Antibody Fv designs against a bacterial acylphosphatase

The target was an acylphosphatase, possibly one domain of a larger protein, from a candidate phylum of bacteria: MPEYQKMRVFGRVQRVLFRDSARRRAAASGLTGYVRNAEDGSLEIVAAGDGAKVAELFEWAKRGPIFARVDRYEISAVSFPETFGDFIIKY

The starting binder was an antibody Fv, made of a heavy and a light variable domain: VH: EVQLLESGGGLVQPGGSLRLSCAASGFTISNYYMSWVRQAPGKGLEWVSAIIGDEGNTYYADSVKGRFTISRDNSKNTLYLQMNSLRAEDTAVYYCAKSPVDSGDFRFWGQGTLVTVSS VL: DIVMTQSPDSLAVSLGERATINCKSSQSLLFILSGLNYLAWYQQKPGQPPKLLIYWGSTRASGVPDRFSGSGSGTDFTLTISSLQAEDVAVYYCQQTWTEVSTFGQGTKVEIK

Predicted structure:
């Protein structure tokens, strides 16, 4: 089963182009997975690929776009029964 | 090769309306923060309005709230500013500006379009 | 709104000399988690749109000559032109990028003495 890294980002993180920025950065780094707005107001990033590139994406996501205000984050590993072919925004 | 081209400026009477357009090329406007900034003749820069966020959230300077509306048409890659109830103090060159989301500075500017509000 | 105040309003400097422009914000622009200051500097020559010089308080934009530098932190910022050139005659603006409702300083006109 493919293994992904998951980051949850909390704070004022929705409605600031966070999802689009994360997708564009992940795609430019050749990563697969998704980013979505969670119902609790947090943002969820799930990514796989080159470990250094995943780390770069998550390091950026600790700050996010300039109008984001990240209060805290959580990082964990997750497994899925199938791989993503691209990096997408999930709604 | 980022280009921003403002249009729609002109002479209008107080109380009138005008719609400015900013045609963008070389990038997709929905991926960036987009703003209108104005400059009255011989005066400094005044931020007017911005459209940001995945859902196109809009923000306005107090001086224009309730009179101006920023919008975008993603299919035409074009930013708009609808200006209603125009006043003499709205006379200015209006610039369209593109901001990177990481820094929020106005990295690229159009040439500006002149709006003159006079009797 | 965050009020941005520049000083001086105008400045006359001899060619090759140092020009210093100050900008003060009504609240801190330092984002603690990144250590970056959300402050930009612009140059505007007559009849032209503004041009970005500095962002994040001290980062020079692409193509901007080394003689331009930004410094300061929190509420007090400085733009320095280390050796003024003839082409540097312009009005300079600071801008806070802290909130979606952005604001500019009133501008500083730089002239050759």
């Amino acid at each position: 089963m493919p293994e992904y890294q998951k980051m949850r980002v909390f704070g004022r993180v929705q409605r600031v182009l966070f999802r689009d920025s994360a997708r564009r950065r992940a795609a430019a780094s050749g990563l697969t997975g998704y980013v979505r707005n969670a119902e609790d107001g947090s943002l969820e990033i799930v990514a796989a690929g080159d470990g250094a590139k995943v780390a770069e994406l998550f390091e950026w996501a600790k700050r996010g776009p300039i109008f984001a205000r990240v209060d805290r984050y959580e990082i964990s590993a997750v497994s899925f029964p199938e791989t993503f072919g691209d990096f997408i925004i999930k709604y | 090769e980022v280009q921003l081209l403002e249009s729609g400026g002109g002479l209008v009477q107080p109380g009138g309306s005008l719609r400015l357009s900013c045609a963008a090329s070389g990038f997709t406007i929905s991926n960036y923060y987009m703003s209108w900034v104005r400059q009255a003749p011989g005066k400094g820069l005044e931020w007017v309005s911005a459209i940001i966020g995945d859902e196109g959230n809009t923000y306005y300077a107090d001086s224009v709230k309730g009179r101006f509306t920023i919008s975008r048409d993603n299919s035409k890659n074009t930013l708009y500013l609808q200006m209603n109830s125009l006043r003499a103090e709205d006379t200015a060159v209006y610039y369209c500006a593109k901001s990177p989301v990481d820094s929020g500075d106005f990295r690229f500017w159009g040439q500006g379009t002149l709006v003159t509000v006079s009797s | 709104d965050i009020v941005m105040t520049q000083s001086p309003d105008s400045l006359a400097v001899s060619l090759g000399e140092r020009a210093t422009i100050n900008c003060k914000s009504s609240q801190s622009l330092l984002f603690i988690l990144s250590g970056l200051n959300y402050l930009a500097w612009y140059q505007q020559k007559p009849g032209q749109p503004p041009k970005l010089l500095i962002y994040w308080g001290s980062t020079r934009a692409s193509g901007v000559p080394d003689r331009f530098s930004g410094s300061g932190s929190g509420t007090d910022f400085t733009l320095t032109i280390s050796s003024l050139q003839a082409e540097d005659v312009a009005v300079y603006y600071c801008q806070q990028t802290w909130t979606e409702v952005s604001t500019f300083g009133q501008g500083t006109k730089v002239e050759i003495k």

The site centered on two target loops, one carrying Arg12, Arg15, Val16 and Leu17, the other running from Gly64 to Val70 through Pro65, Ile66, Phe67 and Arg69. Around them lay helical residues, including Arg19, Arg25, Trp60 and Arg63, and a strand carrying Asp71, Arg72 and Tyr73. The surface was thus a hydrophobic patch surrounded by arginines. In the starting design, the heavy chain covered Arg15 and Leu17 and reached Arg25, the light chain met Arg12, Arg63 and Arg69, and both touched Ile66 and Phe67.

All structures and outcomes here were computed, and none was tested by experiment. Heavy-chain residues are prefixed H:, light-chain residues L:, and target residues have no prefix. Numbering runs sequentially along each chain and follows no antibody convention. Each design was built on, and compared with, the best one up to that point, called the template.

1. Against the target, H:Ser30→Gly made for a binder of about the same predicted strength. This CDR-H1 serine only grazed Leu17, and glycine did likewise. The hydroxyl apparently contributed little at the edge of the interface, so removing it cost little. The starting design remained the template.

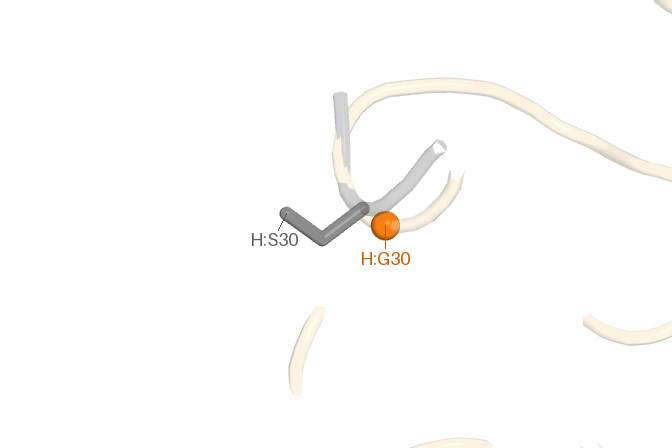
H:Ser30→Gly, with no target residue near enough to draw; in the close-ups, the old side chain is gray, the new one orange and target residues blue. Throughout, dashed lines are the polar contacts of just the one model drawn; a bond that most other predictions lack is treated as absent in the text.

2. The next design combined H:Asn57→Thr, H:Ser99→Asn and L:Phe31→Gln. Relative to the template, its predicted affinity was raised. In CDR-H2, H:Asn57 had packed against Arg15 and hydrogen-bonded to its backbone, and threonine retained a hydrogen bond to that residue. In CDR-H3, H:Ser99 had made no consistent contact, whereas asparagine rested against Phe67. In CDR-L1, L:Phe31 had only brushed Arg63 and Arg69, while glutamine hydrogen-bonded to Asp71, something a phenyl ring cannot do.

The interface also shifted elsewhere. H:Pro100 now packed against Ile66, and L:Leu33 against Arg72 and Tyr73, while H:Asn31 lost Arg24 and H:Tyr33 lost both its hydrogen bond to the Val16 backbone and its packing on Leu17. The binder seemed to have settled toward the target's strand, though no single substitution could be credited. All three were carried forward in the new template.

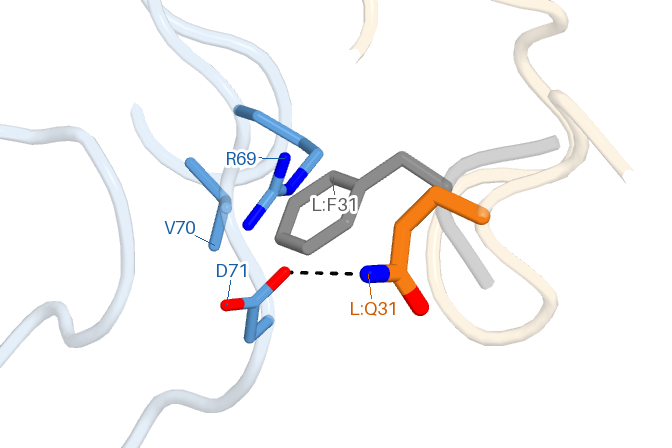
L:Phe31→Gln beside target Arg69, Val70 and Asp71, with the old binder superimposed on the new pose.

3. L:Leu36→Asp was predicted to destabilize the complex greatly. The CDR-L1 leucine had lain against Arg63, and with aspartate the binder could no longer be placed reliably on the target. An acid beside an arginine might suggest a salt bridge, but arginine also offers a hydrocarbon stem and a flat face for nonpolar packing. That packing, or the leucine's support of its own loop, probably mattered more. The template was kept.

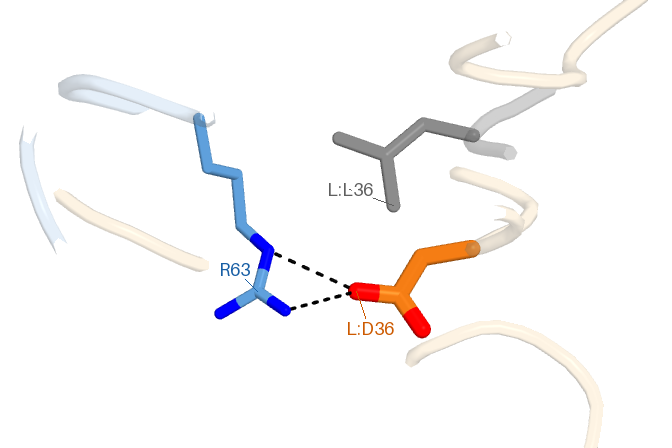
L:Leu36→Asp beside target Arg63.

4. For the variant with H:Glu55→Gly, H:Pro100→Arg and H:Asp102→Ile, the computed verdict was a severely impaired binder. In the template, H:Glu55 in CDR-H2 formed a salt bridge with Arg15, while in CDR-H3 H:Pro100 packed against Ile66 and H:Asp102 paired with Arg24 and Arg25. The variant had no dependable bound structure. Removing two acids and adding an arginine plausibly worked against so basic a surface, and losing proline may have loosened CDR-H3, but these effects could not be separated. None of the substitutions was retained.

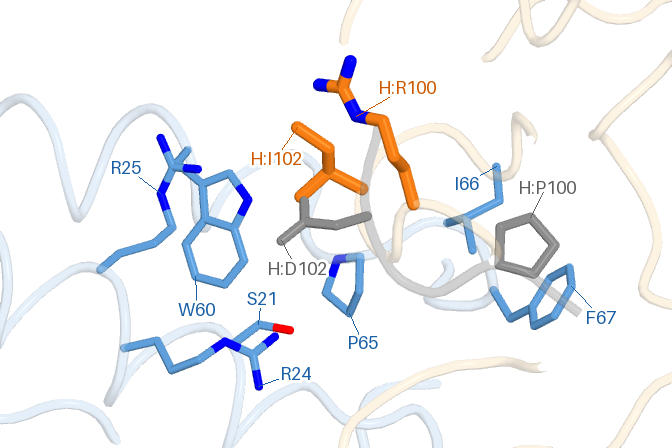
H:Asp102→Ile and H:Pro100→Arg, shown with target Ser21, Arg24, Arg25, Trp60, Pro65, Ile66 and Phe67.

5. L:Leu33→Ala made for a worse binder in the prediction. This CDR-L1 leucine had stretched along the target strand over Asp71, Arg72 and Tyr73, whereas alanine just reached Asp71. The methyl group was evidently too short to cover that surface, which suggested that packing on the strand contributed to the complex. Leucine stayed in the template.

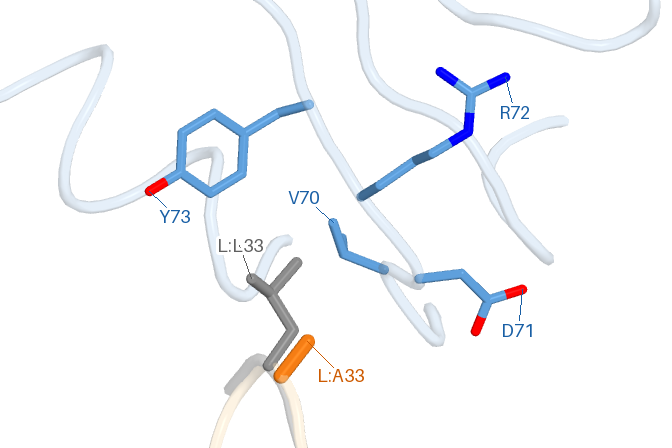
L:Leu33→Ala beside target Val70, Asp71, Arg72 and Tyr73.

6. With L:Tyr55→Met, the expected affinity was lowered relative to the template. This framework position packed against Ile66 with either side chain. However, the neighboring L:Trp56 lost its hydrogen bond to the Ile66 backbone, and new packing of H:Ile52 against Phe67 did not make up the difference. The rigid tyrosine ring may have held the tryptophan and the target loop in register better than flexible methionine could. The substitution was dropped.

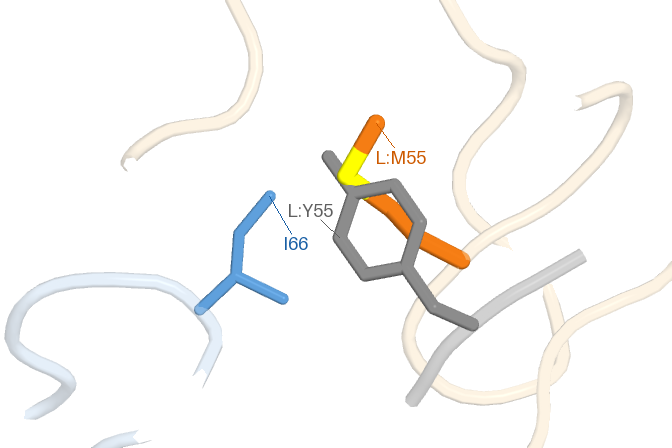
L:Tyr55→Met beside target Ile66.

7. The modelled outcome of L:Tyr38→Glu was a strongly destabilized complex. The CDR-L1 tyrosine had hydrogen-bonded to the Ala68 backbone and packed against Ala68 and Arg69, and the glutamate variant found no convincing position on the target. A carboxylate offers no broad packing face and cannot normally donate a hydrogen bond, so it probably replaced neither role, even with Arg69 nearby. The template did not change.

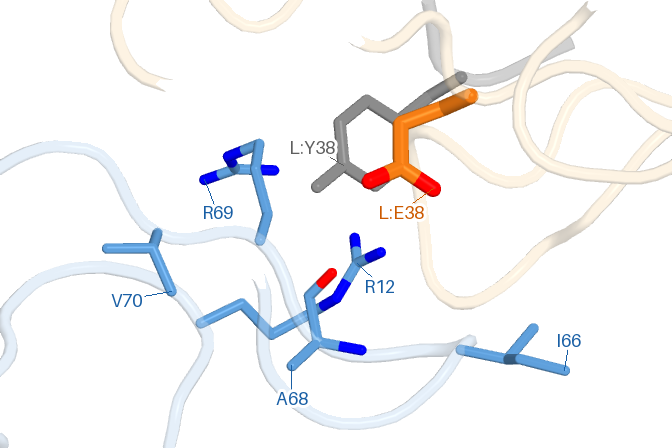
L:Tyr38→Glu among target Arg12, Ile66, Ala68, Arg69 and Val70.

8. For the L:Leu36→Glu variant, the predicted verdict was a badly impaired binder. As with aspartate, the leucine that had packed against Arg63 was gone and the binding mode became uncertain. Since an extra methylene did not help, insufficient reach was an unlikely explanation for design 3. Both results pointed to a preference for nonpolar bulk over negative charge here, and leucine was retained.

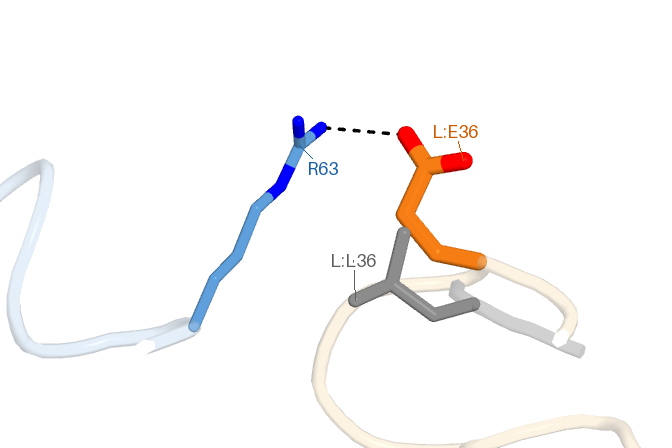
L:Leu36→Glu beside target Arg63.

9. Together, H:Tyr33→Lys, H:Ser103→Ala and L:Leu36→Gly made for a far weaker predicted binder. H:Tyr33 in CDR-H1 had only skimmed Leu17, H:Ser103 in CDR-H3 had only skimmed Ile66, and L:Leu36 had packed against Arg63. No trustworthy complex emerged for the variant. Losing the leucine could have been enough, given designs 3 and 8, but a lysine brought toward a hydrophobic patch surrounded by arginines was also a plausible cause. All three substitutions were discarded.

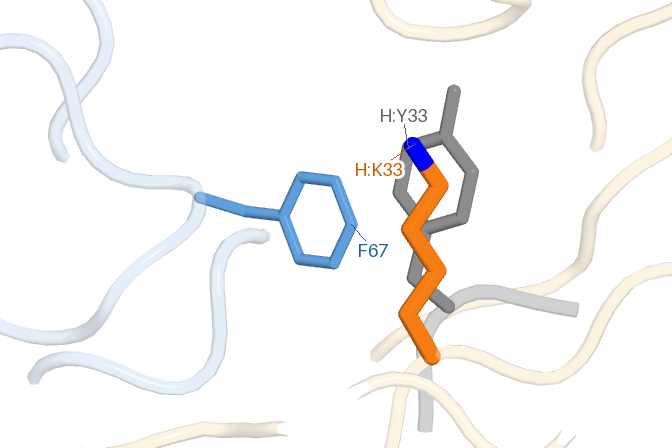
H:Tyr33→Lys beside target Phe67.

10. The next design carried H:Tyr33→Asn alone, and its computed affinity fell below the template's. Tyrosine had made only glancing contact with Leu17, and asparagine made similarly faint contact with Arg15, Val16 and Phe67. These contacts did little to explain the decline. The aromatic ring may have filled space or supported neighboring binder loops in a way that a small amide could not. Tyrosine was kept.

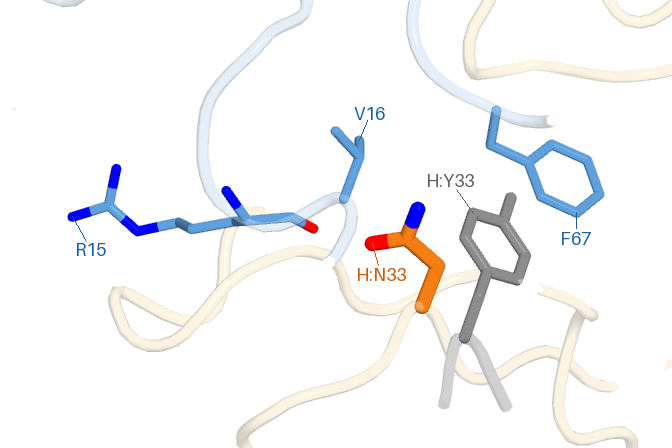
H:Tyr33→Asn near target Arg15, Val16 and Phe67.

11. L:Ile32→Pro was predicted to stabilize the complex. Neither side chain made lasting contact with the target, so the contacts offered no explanation. The position lay in CDR-L1 between L:Gln31 and L:Leu33, both of which engaged the target strand, and proline's restricted backbone may have helped hold them in a suitable shape. This design became the template.

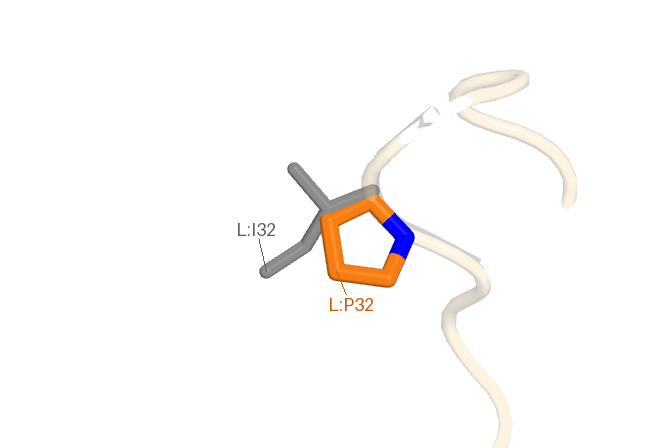
L:Ile32→Pro, with no target residue close enough to be shown.

12. For the H:Glu55→Asp variant, the computed verdict was a roughly equivalent binder. Both acids packed against Arg15 and formed a salt bridge with it. A flexible arginine could presumably accommodate the shorter side chain, making the exact length unimportant in this pairing. The template kept its glutamate.

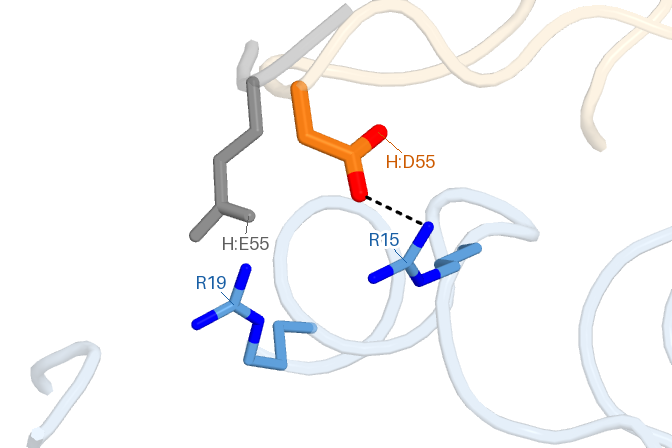
H:Glu55→Asp near target Arg15 and Arg19.

13. Against the target, H:Thr57→Ile, L:Trp56→Phe and L:Glu100→Asp made for a much worse binder as modelled. H:Ile57 still packed against Arg15 but lacked the hydrogen bond that threonine had made. In CDR-L2, L:Phe56 still packed against Ile66 but, having no indole NH, lost the hydrogen bond to its backbone. In CDR-L3, L:Asp100 formed a salt bridge with Arg12 where glutamate had simply packed, and H:Asn99 regained contact with Phe67.

The lost hydrogen bonds probably outweighed those gains, although no substitution was tested separately. The bond from L:Trp56 had also disappeared in design 6, which was consistent with a real contribution. The template was left as it stood.

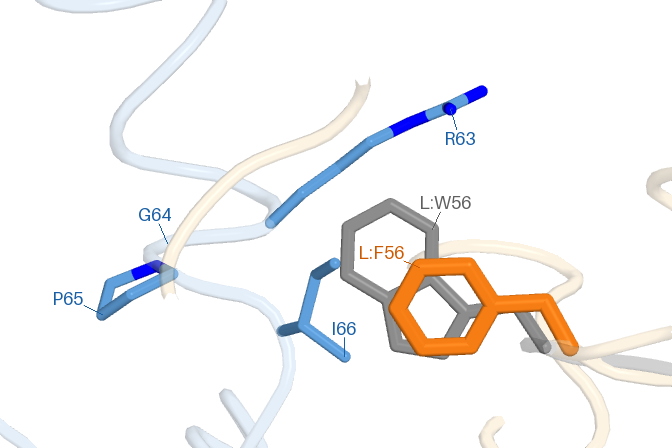
L:Trp56→Phe beside target Arg63, Gly64, Pro65 and Ile66.

14. With H:Arg107→Asp, the predicted affinity was raised greatly over the template's. Neither residue at this CDR-H3 position touched the target consistently. Elsewhere in the loop, however, H:Asp102 gained packing against Trp60 and H:Ser103 gained a hydrogen bond to Arg25. The effect was therefore probably indirect: reversing the charge may have eased repulsion from the arginine-rich site, let CDR-H3 seat more closely, or both. The substitution was carried forward in the new template.

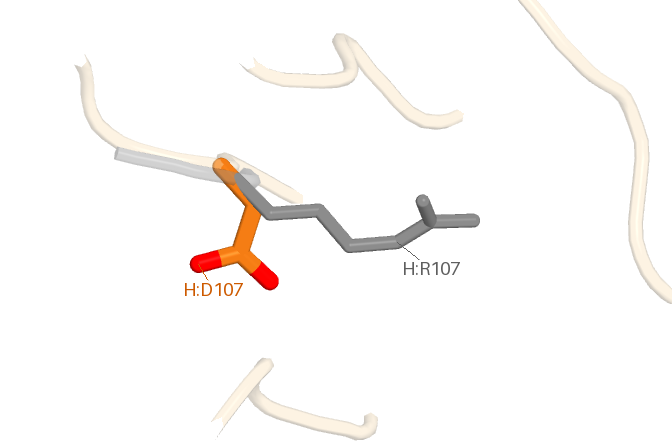
H:Arg107→Asp, with no target residue within drawing range.

15. The combination of H:Gly53→Arg, H:Glu55→Asn and H:Pro100→Val was predicted to destabilize the complex. In CDR-H2, H:Gly53 had scarcely reached Leu17, whereas arginine packed against it and formed a salt bridge with Asp20. H:Glu55, by now only loosely touching Arg15 and Arg19, gave way to an asparagine with no persistent contact. H:Val100 packed against Ile66 as proline had. Meanwhile, H:Ile52 lost its packing on Phe67 and L:Gln31 lost its packing on Val70.

The new salt bridge thus came with poorer packing elsewhere and a more positive binder. Either could have contributed, as could the loss of proline's rigidity. None of the three substitutions was adopted.

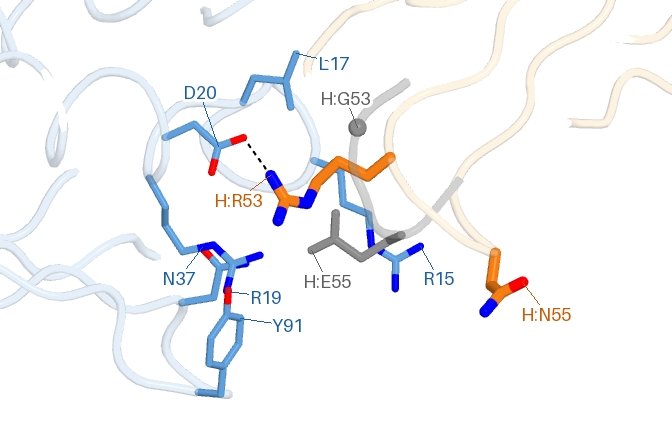
H:Gly53→Arg and H:Glu55→Asn, shown with target Arg15, Leu17, Arg19, Asp20, Asn37 and Tyr91.

16. For the variant with H:Tyr33→Leu, H:Val101→Ile and L:Trp98→Asp, the predicted verdict was an impaired binder. H:Leu33 packed against Phe67, as the tyrosine did in this template. In CDR-H3, H:Ile101 preserved valine's packing on Leu17 and its backbone-to-backbone hydrogen bond with Ile66. The clearest change was in CDR-L3, where L:Trp98 had packed against Arg69 and made backbone hydrogen bonds to Arg12 and Arg69. Aspartate kept the bond to Arg12 but exchanged the Arg69 contacts for a salt bridge.

An exposed ion pair may have been worth less than an indole lying against the arginine. The two heavy-chain substitutions could also have contributed, since similar contacts need not mean an equal fit. The template was retained.

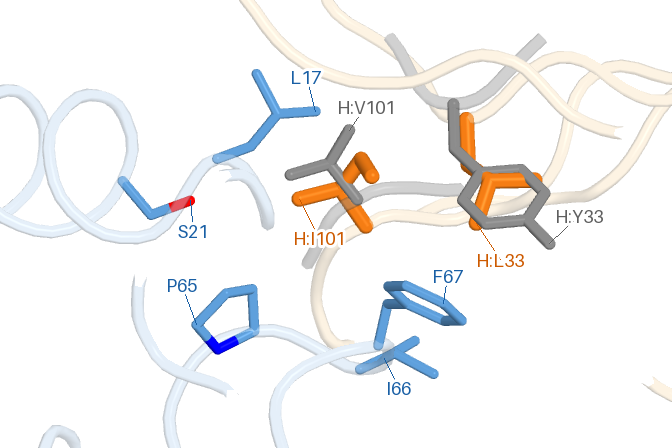
H:Val101→Ile and H:Tyr33→Leu, shown with target Leu17, Ser21, Pro65, Ile66 and Phe67.

17. L:Tyr38→Trp made for a worse predicted binder. Tryptophan reproduced the tyrosine's hydrogen bond to the Ala68 backbone and its packing against Ala68 and Arg69. The differences appeared in CDR-H3, where H:Asp102 gained a hydrogen bond to Ser21 but lost its hydrogen bond and packing with Trp60, and H:Ser103 lost its bond to Arg25. The larger ring may have nudged the binder enough to disturb that loop. Together with design 7, this suggested that both the chemistry and the size of tyrosine suited the position, and it was kept.

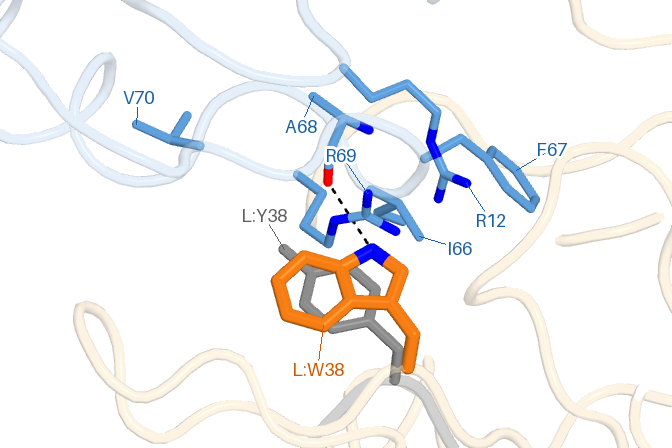
L:Tyr38→Trp among target Arg12, Ile66, Phe67, Ala68, Arg69 and Val70.

The best design overall was design 14, which carried H:Asn57→Thr, H:Ser99→Asn, H:Arg107→Asp, L:Phe31→Gln and L:Ile32→Pro. It was predicted to bind far better than the starting design, with a confidently modelled interface.

Its sequence was: VH: EVQLLESGGGLVQPGGSLRLSCAASGFTISNYYMSWVRQAPGKGLEWVSAIIGDEGTTYYADSVKGRFTISRDNSKNTLYLQMNSLRAEDTAVYYCAKNPVDSGDFDFWGQGTLVTVSS VL: DIVMTQSPDSLAVSLGERATINCKSSQSLLQPLSGLNYLAWYQQKPGQPPKLLIYWGSTRASGVPDRFSGSGSGTDFTLTISSLQAEDVAVYYCQQTWTEVSTFGQGTKVEIK

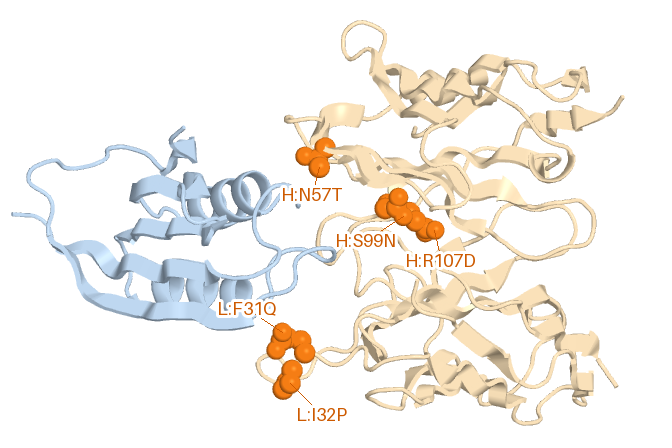
The whole final complex, with the target in pale blue, the binder in pale orange and the side chains that differ from the start as orange spheres.

Against this target, the predictions favor a binder that encloses the Pro65 to Arg69 loop with nonpolar and aromatic side chains while hydrogen-bonding to its backbone. Ile66 was covered by H:Pro100, L:Tyr55 and L:Trp56, with backbone bonds from L:Trp56 and H:Val101. Phe67 was met by H:Tyr33, H:Ile52 and L:Glu100, and nearby Leu17 by H:Ile52 and H:Val101. Single substitutions supported tyrosine at L:38, L:55 and H:33, and leucine at L:36 against Arg63 and at L:33 along the strand. The evidence for L:Trp56 and L:Trp98 was less direct, because they were changed only in combinations.

Around that core, the predictions favor polar partners such as L:Gln31 for Asp71, H:Asp102 for Arg25 and Trp60, and H:Ser103 for Arg25, though none was tested alone. Either acid served at H:55. Positions without direct contact also mattered, with proline preferred to isoleucine at L:32 and aspartate strongly preferred to arginine at H:107.

The predictions argue against shrinking the packing side chains, enlarging L:Tyr38 or giving up hydrogen bonds to the target backbone. Added positive charge also looks unfavorable, although it was tried only alongside other substitutions. Above all, an arginine on this target was not reason enough to place an acid next to it: negative charge was favored where it replaced a basic residue outside the contact surface, and disfavored where it replaced a leucine or an aromatic ring already packed against an arginine.